# Side-chain choices in an antibody against a DUF4259 protein

The target is a DUF4259 domain-containing protein from Nocardioides: MSVWGTGAFENDEAAAWCDELDDHADPGDFAVRTLRTGDTPGRVVAAASWLAAGVPGVAEPVDGPSTPPITPDAETADAAVEALGAVLTDEPWFGQWADPAERAAARAYVRSVIETWETTIG

The starting antibody Fv, with heavy (HC) and light (LC) chains each numbered sequentially: VH: EVQLVESGGGLVQPGGSLRLSCAASGYSFTSGRINWVRQAPGKGLEWVGRINPKFEIEQYSGKFKGRFTISADTSKNTAYLQMNSLRAEDTAVYYCARKARIGGTLKNVWGQGTLVTVSS VL: DIQMTQSPSSLSASVGDRVTITCRSSQSLTEGLNVSFLEWYQQKPGKAPKLLIYKESILQSGVPSRFSGSGSGTDFTLTISSLQPEDFATYYCFQIDTHYSTFGQGTKVEIK

Predicted starting complex, target first:
Amino acid sequence: MSVWGTGAFENDEAAAWCDELDDHADPGDFAVRTLRTGDTPGRVVAAASWLAAGVPGVAEPVDGPSTPPITPDAETADAAVEALGAVLTDEPWFGQWADPAERAAARAYVRSVIETWETTIG
Amino acid sequence: EVQLVESGGGLVQPGGSLRLSCAASGYSFTSGRINWVRQAPGKGLEWVGRINPKFEIEQYSGKFKGRFTISADTSKNTAYLQMNSLRAEDTAVYYCARKARIGGTLKNVWGQGTLVTVSS
Amino acid sequence: DIQMTQSPSSLSASVGDRVTITCRSSQSLTEGLNVSFLEWYQQKPGKAPKLLIYKESILQSGVPSRFSGSGSGTDFTLTISSLQPEDFATYYCFQIDTHYSTFGQGTKVEIK
Repeated sequence: MSVWGTGAFENDEAAAWCDELDDHADPGDFAVRTLRTGDTPGRVVAAASWLAAGVPGVAEPVDGPSTPPITPDAETADAAVEALGAVLTDEPWFGQWADPAERAAARAYVRSVIETWETTIG
Repeated sequence: EVQLVESGGGLVQPGGSLRLSCAASGYSFTSGRINWVRQAPGKGLEWVGRINPKFEIEQYSGKFKGRFTISADTSKNTAYLQMNSLRAEDTAVYYCARKARIGGTLKNVWGQGTLVTVSS
Repeated sequence: DIQMTQSPSSLSASVGDRVTITCRSSQSLTEGLNVSFLEWYQQKPGKAPKLLIYKESILQSGVPSRFSGSGSGTDFTLTISSLQPEDFATYYCFQIDTHYSTFGQGTKVEIK
């Protein structure tokens, strides 16, 4: 398992997830299922970030799937916040960043995705 | 019924400190974010900051960062605004506000406000 | 911080008039998954503000259909198609963002 940055798509789990999404017949459903099944942290952050980019006015992420984001349905925000909340408690995931400053930045990124979803709720 | 009630306002001297409370009832306290907003007498609304109580994520207007701190106690369903180094221009009614779902309908809920007066 | 500039600061109007209030944001800062929405609030003296419009154009439940919101990017408009006696109030735009929020200065709508 490799990480090379603190963004949504800068790890091996996310890279694999992007390849699967790009090959999937129903990428929106695939992404929502990633959130709802309590998948591994890298996959959850990737799915939540890709789905967030489908909200009008959200900036598209750098280095994500080739598939354009879709507009998420109204219930996606709750699923995303819940799944990202579980990622915040996964200490082994954040332990992959050896540098404490990078570890803090990885947590801050996840918190920022949560706050983006919270902003879209209303 | 969803309610927010501010308390803790009063008279304080310049340089002093005061802690305001925002007590929430009628819904899950950790569902969504709580904003603090103030309004000086005869003036417009001013956003102070907010907290996401579930994750303790805090955000502030640049004008208040460093003097004001927002926190929450989920066991008491209460958010707090700690105000330090108070100045006369901090005199205002302070509101808390949040969005909540009531019967599936999204609503923006405000308290009635609490007055802070900073005067020698 | 983002600045929100409302125009006009005040206006006088008669019942039945069409009223238009504008709000302009400074350039939106886009970083990562940053999002920004615009809301409109109504406030009467001695009362807490009341949400009218969120996400630029969505009417809050219970708000009369004579209120509408429009705009995108940096320029936004609140329109009251036929002003009623209960609409004399101060109106605020509010930009809510992933990291920050900002109110406009307000527009007082007065009876002529």

All structures and binding effects here, however plausible, are computed rather than measured.

## Variant 1

When you put HC Ile57→Ser, LC Leu33→Phe and LC Thr98→Leu into the binder, predicted affinity falls sharply. No reliable pose emerges. In the parent, HC Ile57 packs against target Arg111 and Glu115, while LC Leu33 and Thr98 both hydrogen-bond to target Thr116. Serine offers less packing surface, phenylalanine adds bulk and leucine lacks threonine's hydroxyl, so any could contribute.

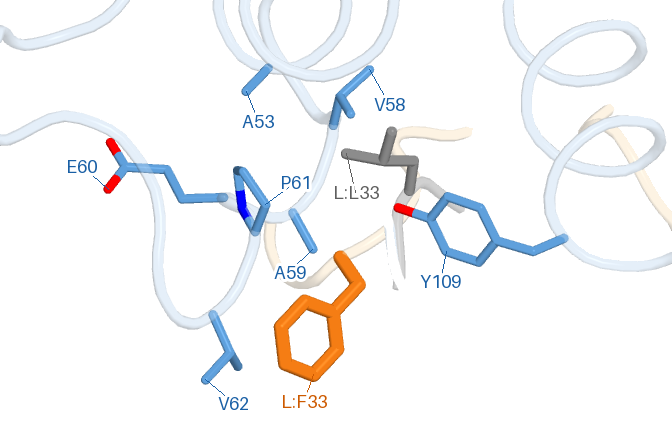
LC Leu33→Phe overlaid on the parent's pose near target Val58 and Pro61, with the old side chain gray, the new orange and the target blue. These views use one predicted model apiece and draw its polar contacts as dashes; the text follows the consensus of the predictions, so the two can differ.

## Variant 2

Predicted binding after HC Phe55→Asn, LC Gly32→Leu and LC Asn34→Asp deteriorates greatly. The complex cannot be modelled confidently. The parent's HC Phe55 covers target Val81, Gly85, Leu88 and Ile114, a hydrophobic patch that a small amide probably suits poorly. The LC positions only graze the target.

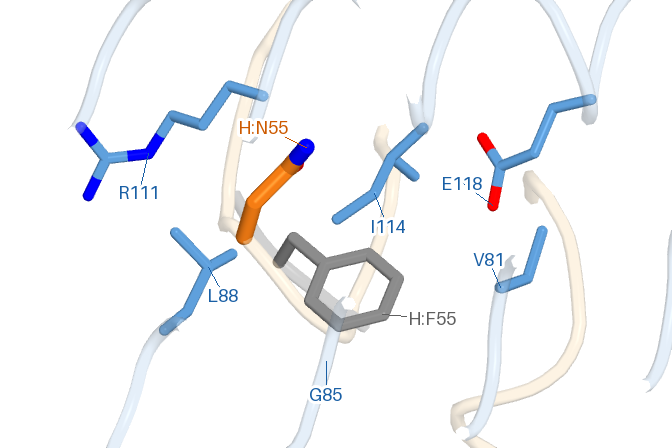
HC Phe55→Asn beside target Val81, Leu88 and Ile114.

## Variant 3

Provided LC Thr30→Met is present, the binder's hold is expected to tighten. The contacts do not explain this: threonine in CDR-L1 only brushes target Ala59, and methionine makes no lasting contact. This variant becomes the parent.

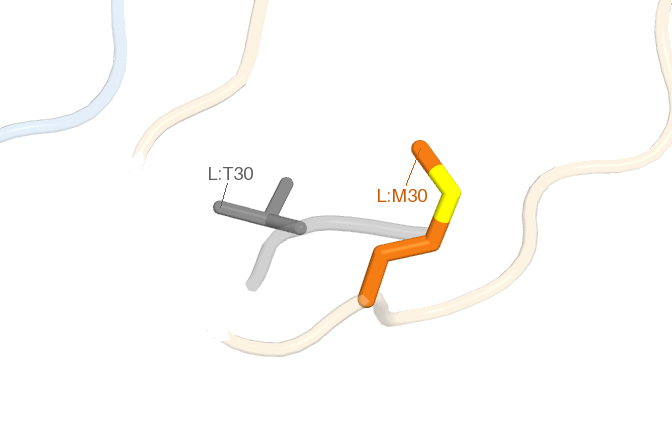
LC Thr30→Met, with the parent overlaid on the new pose and no target residue near enough to draw.

## Variant 4

For HC Phe55→Ile, HC Gln59→Arg, LC Phe37→Trp and LC Thr98→Ser, the predicted change in binding is a large decrease. The pose is unresolved. Isoleucine stays hydrophobic but lacks the ring that covers the target's Leu88 patch. Tryptophan could crowd target Thr119 and Thr120, where LC Phe37 rests, and serine removes a methyl group near target Thr116.

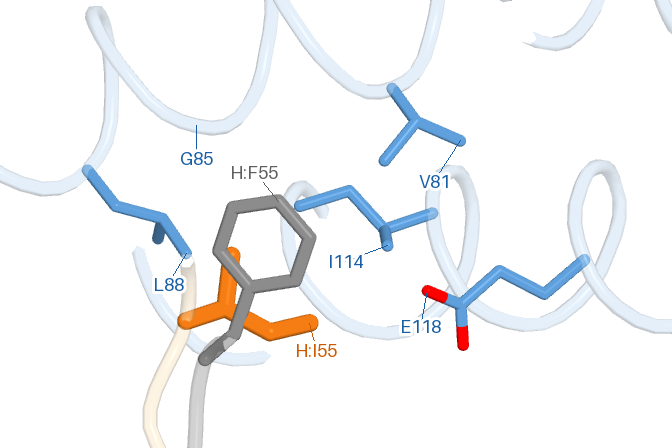
HC Phe55→Ile with target Val81, Gly85, Leu88 and Ile114.

## Variant 5

Against the parent, HC Gly32→Ala, HC Arg101→Tyr, LC Asn34→Gln and LC Val35→Leu are computed to be far worse. No dependable pose results. In the parent, LC Asn34 hydrogen-bonds backbone to backbone with target Ala59, and LC Val35 sits between the target's Gly57–Val58 loop and its C-terminal helix. Leucine branches farther from the backbone and may fit that space badly.

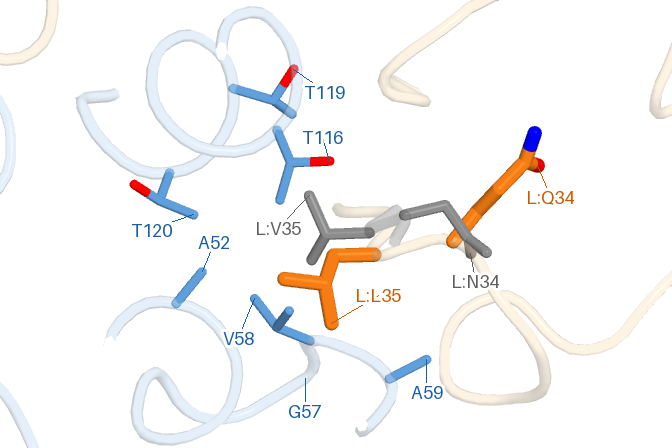
LC Val35→Leu and Asn34→Gln overlaid on the parent's pose near target Val58, Ala59 and Thr116.

## Variant 6

When you introduce HC Arg33→Ser, HC Asn52→Ser, HC Arg101→Leu and LC Val35→Ile, predicted affinity drops steeply. The binder cannot be placed with confidence. The parent's HC Arg33 forms a salt bridge with target Glu115, and HC Asn52 hydrogen-bonds to Glu115 and Glu118. Short, neutral serines probably cannot sustain this network, a likelier cause than the conservative LC change.

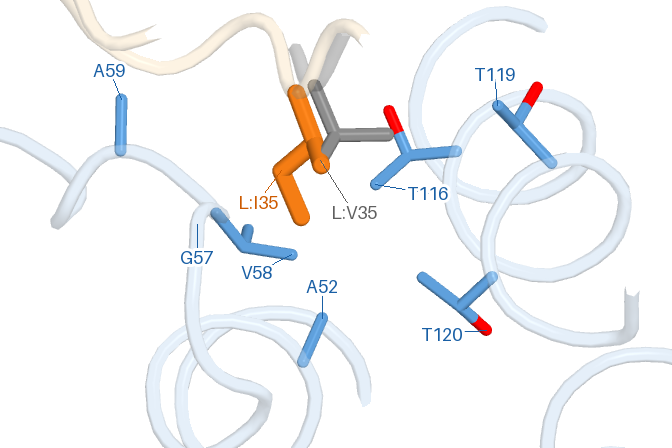
LC Val35→Ile overlaid on the parent's pose among target Val58, Thr116 and Thr119.

## Variant 7

Modelled binding after HC Leu106→Gln, LC Gly32→Pro, LC Val35→Ile and LC Phe37→Tyr improves. LC Ile35 keeps valine's contacts and also reaches target Thr120, while LC Tyr37 preserves the packing on Thr119 and Thr120. LC Leu33 gains a backbone hydrogen bond with target Ala59, perhaps because proline stiffens CDR-L1. HC Gln106 largely gives up leucine's contact with target Gly122. No single mutation can be credited, and all four carry forward.

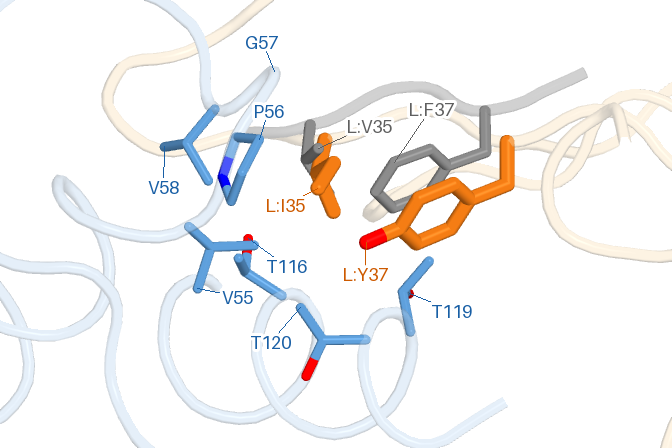
LC Val35→Ile and Phe37→Tyr against target Val58, Thr119 and Thr120.

## Variant 8

With HC Asn52→Tyr, LC Leu33→Met, LC Asn34→His and LC Ile35→Asn present, the hold is expected to loosen greatly. There is no trustworthy pose. Tyrosine may be too large for HC Asn52's place by the target glutamates. Methionine alters the leucine that packs on target Ser49, Ala53 and Val58, and asparagine puts a polar group into LC Ile35's packing site.

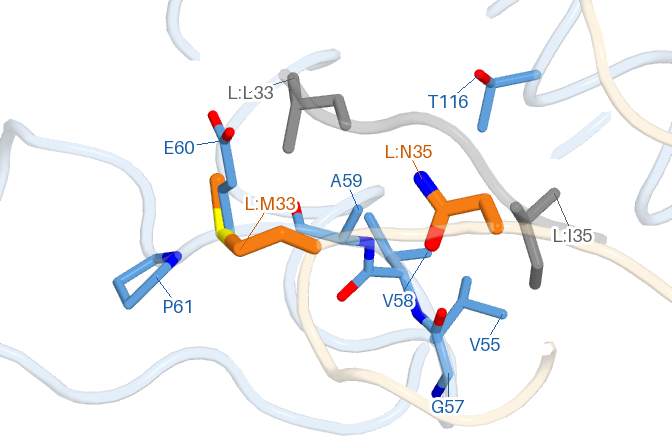
LC Ile35→Asn and Leu33→Met overlaid on the parent's pose near target Val58, Pro61 and Thr116.

## Variant 9

For HC Ile57→Leu, LC Pro32→Arg and LC Tyr37→His, the prediction is a large decrease in binding. HC Leu57 keeps target Arg111 and Glu115 but loses Ile114. LC His37 hydrogen-bonds to the backbone of target Thr119 but no longer packs on Thr120, and LC His99 loses its bond to target Ser112. New contacts, including LC Arg32 against target Tyr109, apparently do not compensate.

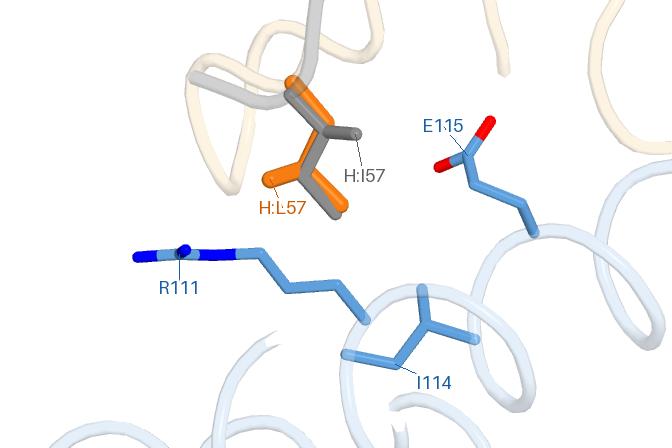
HC Ile57→Leu beside target Arg111, Ile114 and Glu115.

## Variant 10

Compared with the parent, HC Phe55→Leu, HC Lys99→Arg and LC Asp97→Gln are predicted to be much worse. The pose is uncertain. In the parent, HC Lys99 contacts target Gly122 and LC Asp97 skims Thr119. Leucine, like asparagine and isoleucine, removes the HC Phe55 ring, suggesting that its flat face matters, although no variant changes it alone.

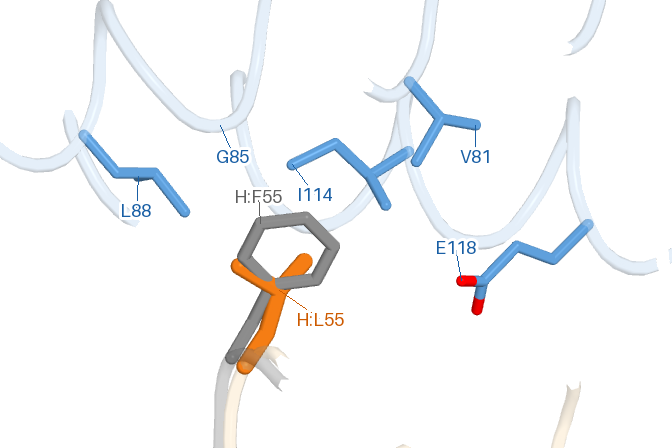
HC Phe55→Leu facing target Val81, Leu88 and Ile114.

## Variant 11

When you put in HC Arg50→Lys, HC Asn52→Asp and LC Pro32→Val, predicted affinity falls a long way. No convincing complex forms. The parent's HC Arg50 and LC Pro32 make only glancing contacts. Aspartate resembles asparagine in shape but cannot donate its side-chain hydrogen bonds, and would probably repel target Glu115 and Glu118.

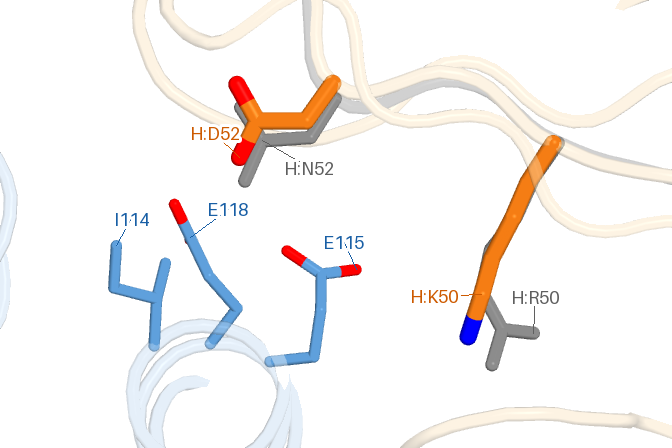
HC Asn52→Asp and Arg50→Lys overlaid on the parent's pose near target Glu115 and Glu118.

## Variant 12

Predicted binding after HC Lys99→Arg, HC Gly104→Asp and LC Asn34→Ser improves. HC Arg99 still packs on target Gly122, without lysine's hydrogen bond. LC Ser34 keeps the backbone bond to target Ala59, and HC Asp104 makes no persistent contact.

The gains appear nearby: HC Ile102 packs on and backbone-bonds to target Ile121, and LC Pro32 reaches Val62, though LC His99 loses its bond to Ser112. The loops may be settling differently. This variant becomes the parent, and suggests that arginine was not the main problem in variant 10.

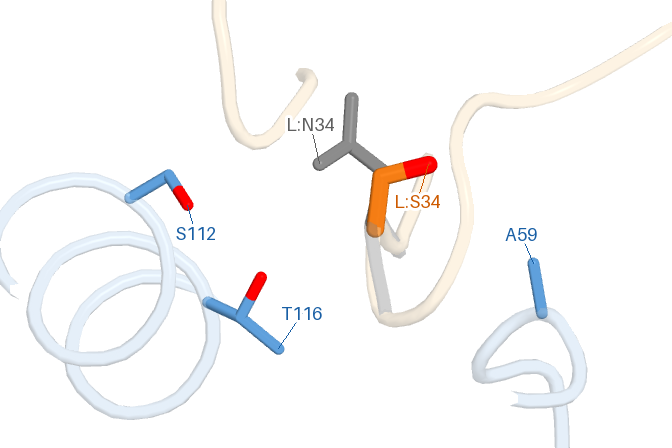
LC Asn34→Ser near target Ala59, Ser112 and Thr116.

## Variant 13

Provided HC Asn52→Gln, LC Glu31→Gly and LC Tyr37→Gly are present, the modelled hold loosens markedly. The longer HC Gln52 bonds to target Glu118 but not Glu115, and LC Gly37 has no ring to cover Thr119 and Thr120. Packing on target Leu88 and Val62 also disappears. A new salt bridge from HC Arg50 to target Glu115 seems insufficient to offset these losses.

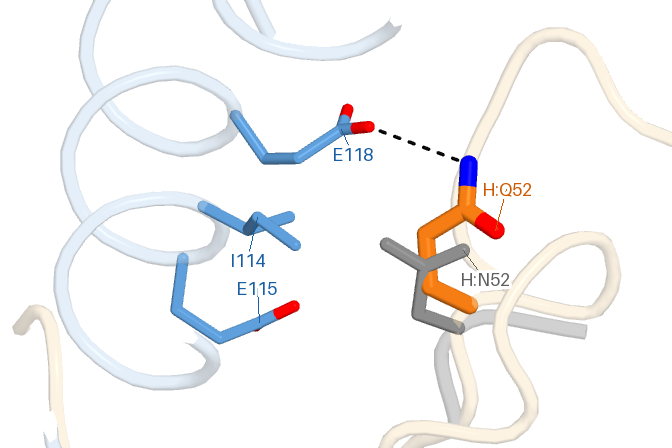
HC Asn52→Gln beside target Glu115 and Glu118.

## Variant 14

For HC Gln59→Tyr, the predicted change in binding is essentially none. Tyrosine packs on target Glu115, which glutamine only grazed. HC Arg50 gains a salt bridge to that glutamate, and LC His99 bonds to target Ser112. Extra contacts need not mean a better design, and the parent stays.

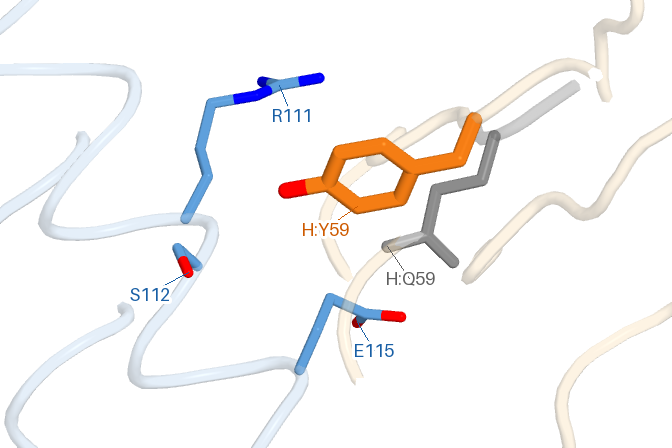
HC Gln59→Tyr near target Arg111, Ser112 and Glu115.

## Variant 15

Against the parent, HC Asn52→Lys, HC Lys54→Arg and LC Ile96→Val are computed to be far worse. The binder shifts, and none of the new residues keeps a stable target contact. HC Asn52's hydrogen bonds and HC Lys54's salt bridge to target Glu82 are lost. Positive charge alone is apparently not enough near these glutamates.

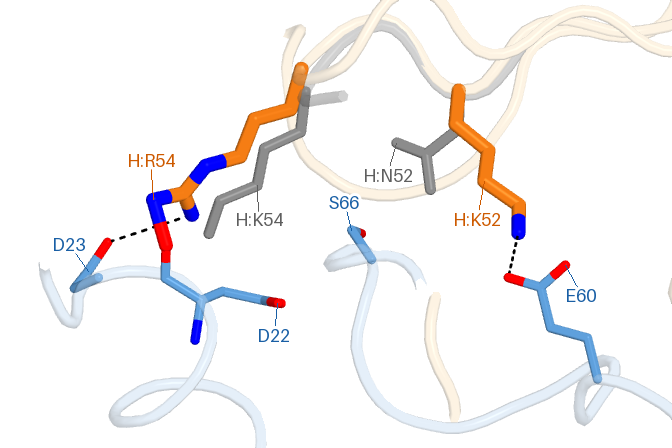
HC Asn52→Lys and Lys54→Arg, with the parent overlaid on the new pose, near target Asp22, Asp23, Glu60 and Ser66.

## What the target asks of a binder

The best design is variant 12, which retains the mutations of variants 3 and 7 and is predicted to bind far better than the start: VH: EVQLVESGGGLVQPGGSLRLSCAASGYSFTSGRINWVRQAPGKGLEWVGRINPKFEIEQYSGKFKGRFTISADTSKNTAYLQMNSLRAEDTAVYYCARRARIGDTQKNVWGQGTLVTVSS VL: DIQMTQSPSSLSASVGDRVTITCRSSQSLMEPLSISYLEWYQQKPGKAPKLLIYKESILQSGVPSRFSGSGSGTDFTLTISSLQPEDFATYYCFQIDTHYSTFGQGTKVEIK

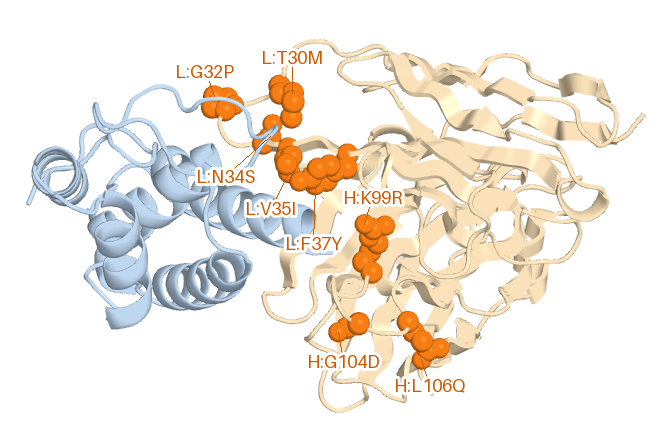
The final complex, with the target pale blue, the binder pale orange and side chains that differ from the start as orange spheres.

The predictions favor precisely placed hydrogen-bond donors against the target's C-terminal helix: HC Arg33 at Glu115, and HC Asn52 bridging Glu115 and Glu118. Basic HC Lys54 and Arg101 pair with target Glu82 and Asp78. The hydrophobic patch around target Leu88 and Ile114 appears to want aromatic HC Phe55, with β-branched HC Ile57 alongside.

On the light chain, the models favor aliphatic Leu33 and β-branched Ile35 around target Val58, backbone bonds to Ala59, Thr98's hydroxyl at target Thr116, and a six-membered ring at position 37 over target Thr119 and Thr120.

They disfavor replacing HC Asn52 or Phe55, putting a polar residue at LC 35, and removing the LC 37 ring. These warnings remain inferences, because each of those mutations is tested only alongside others.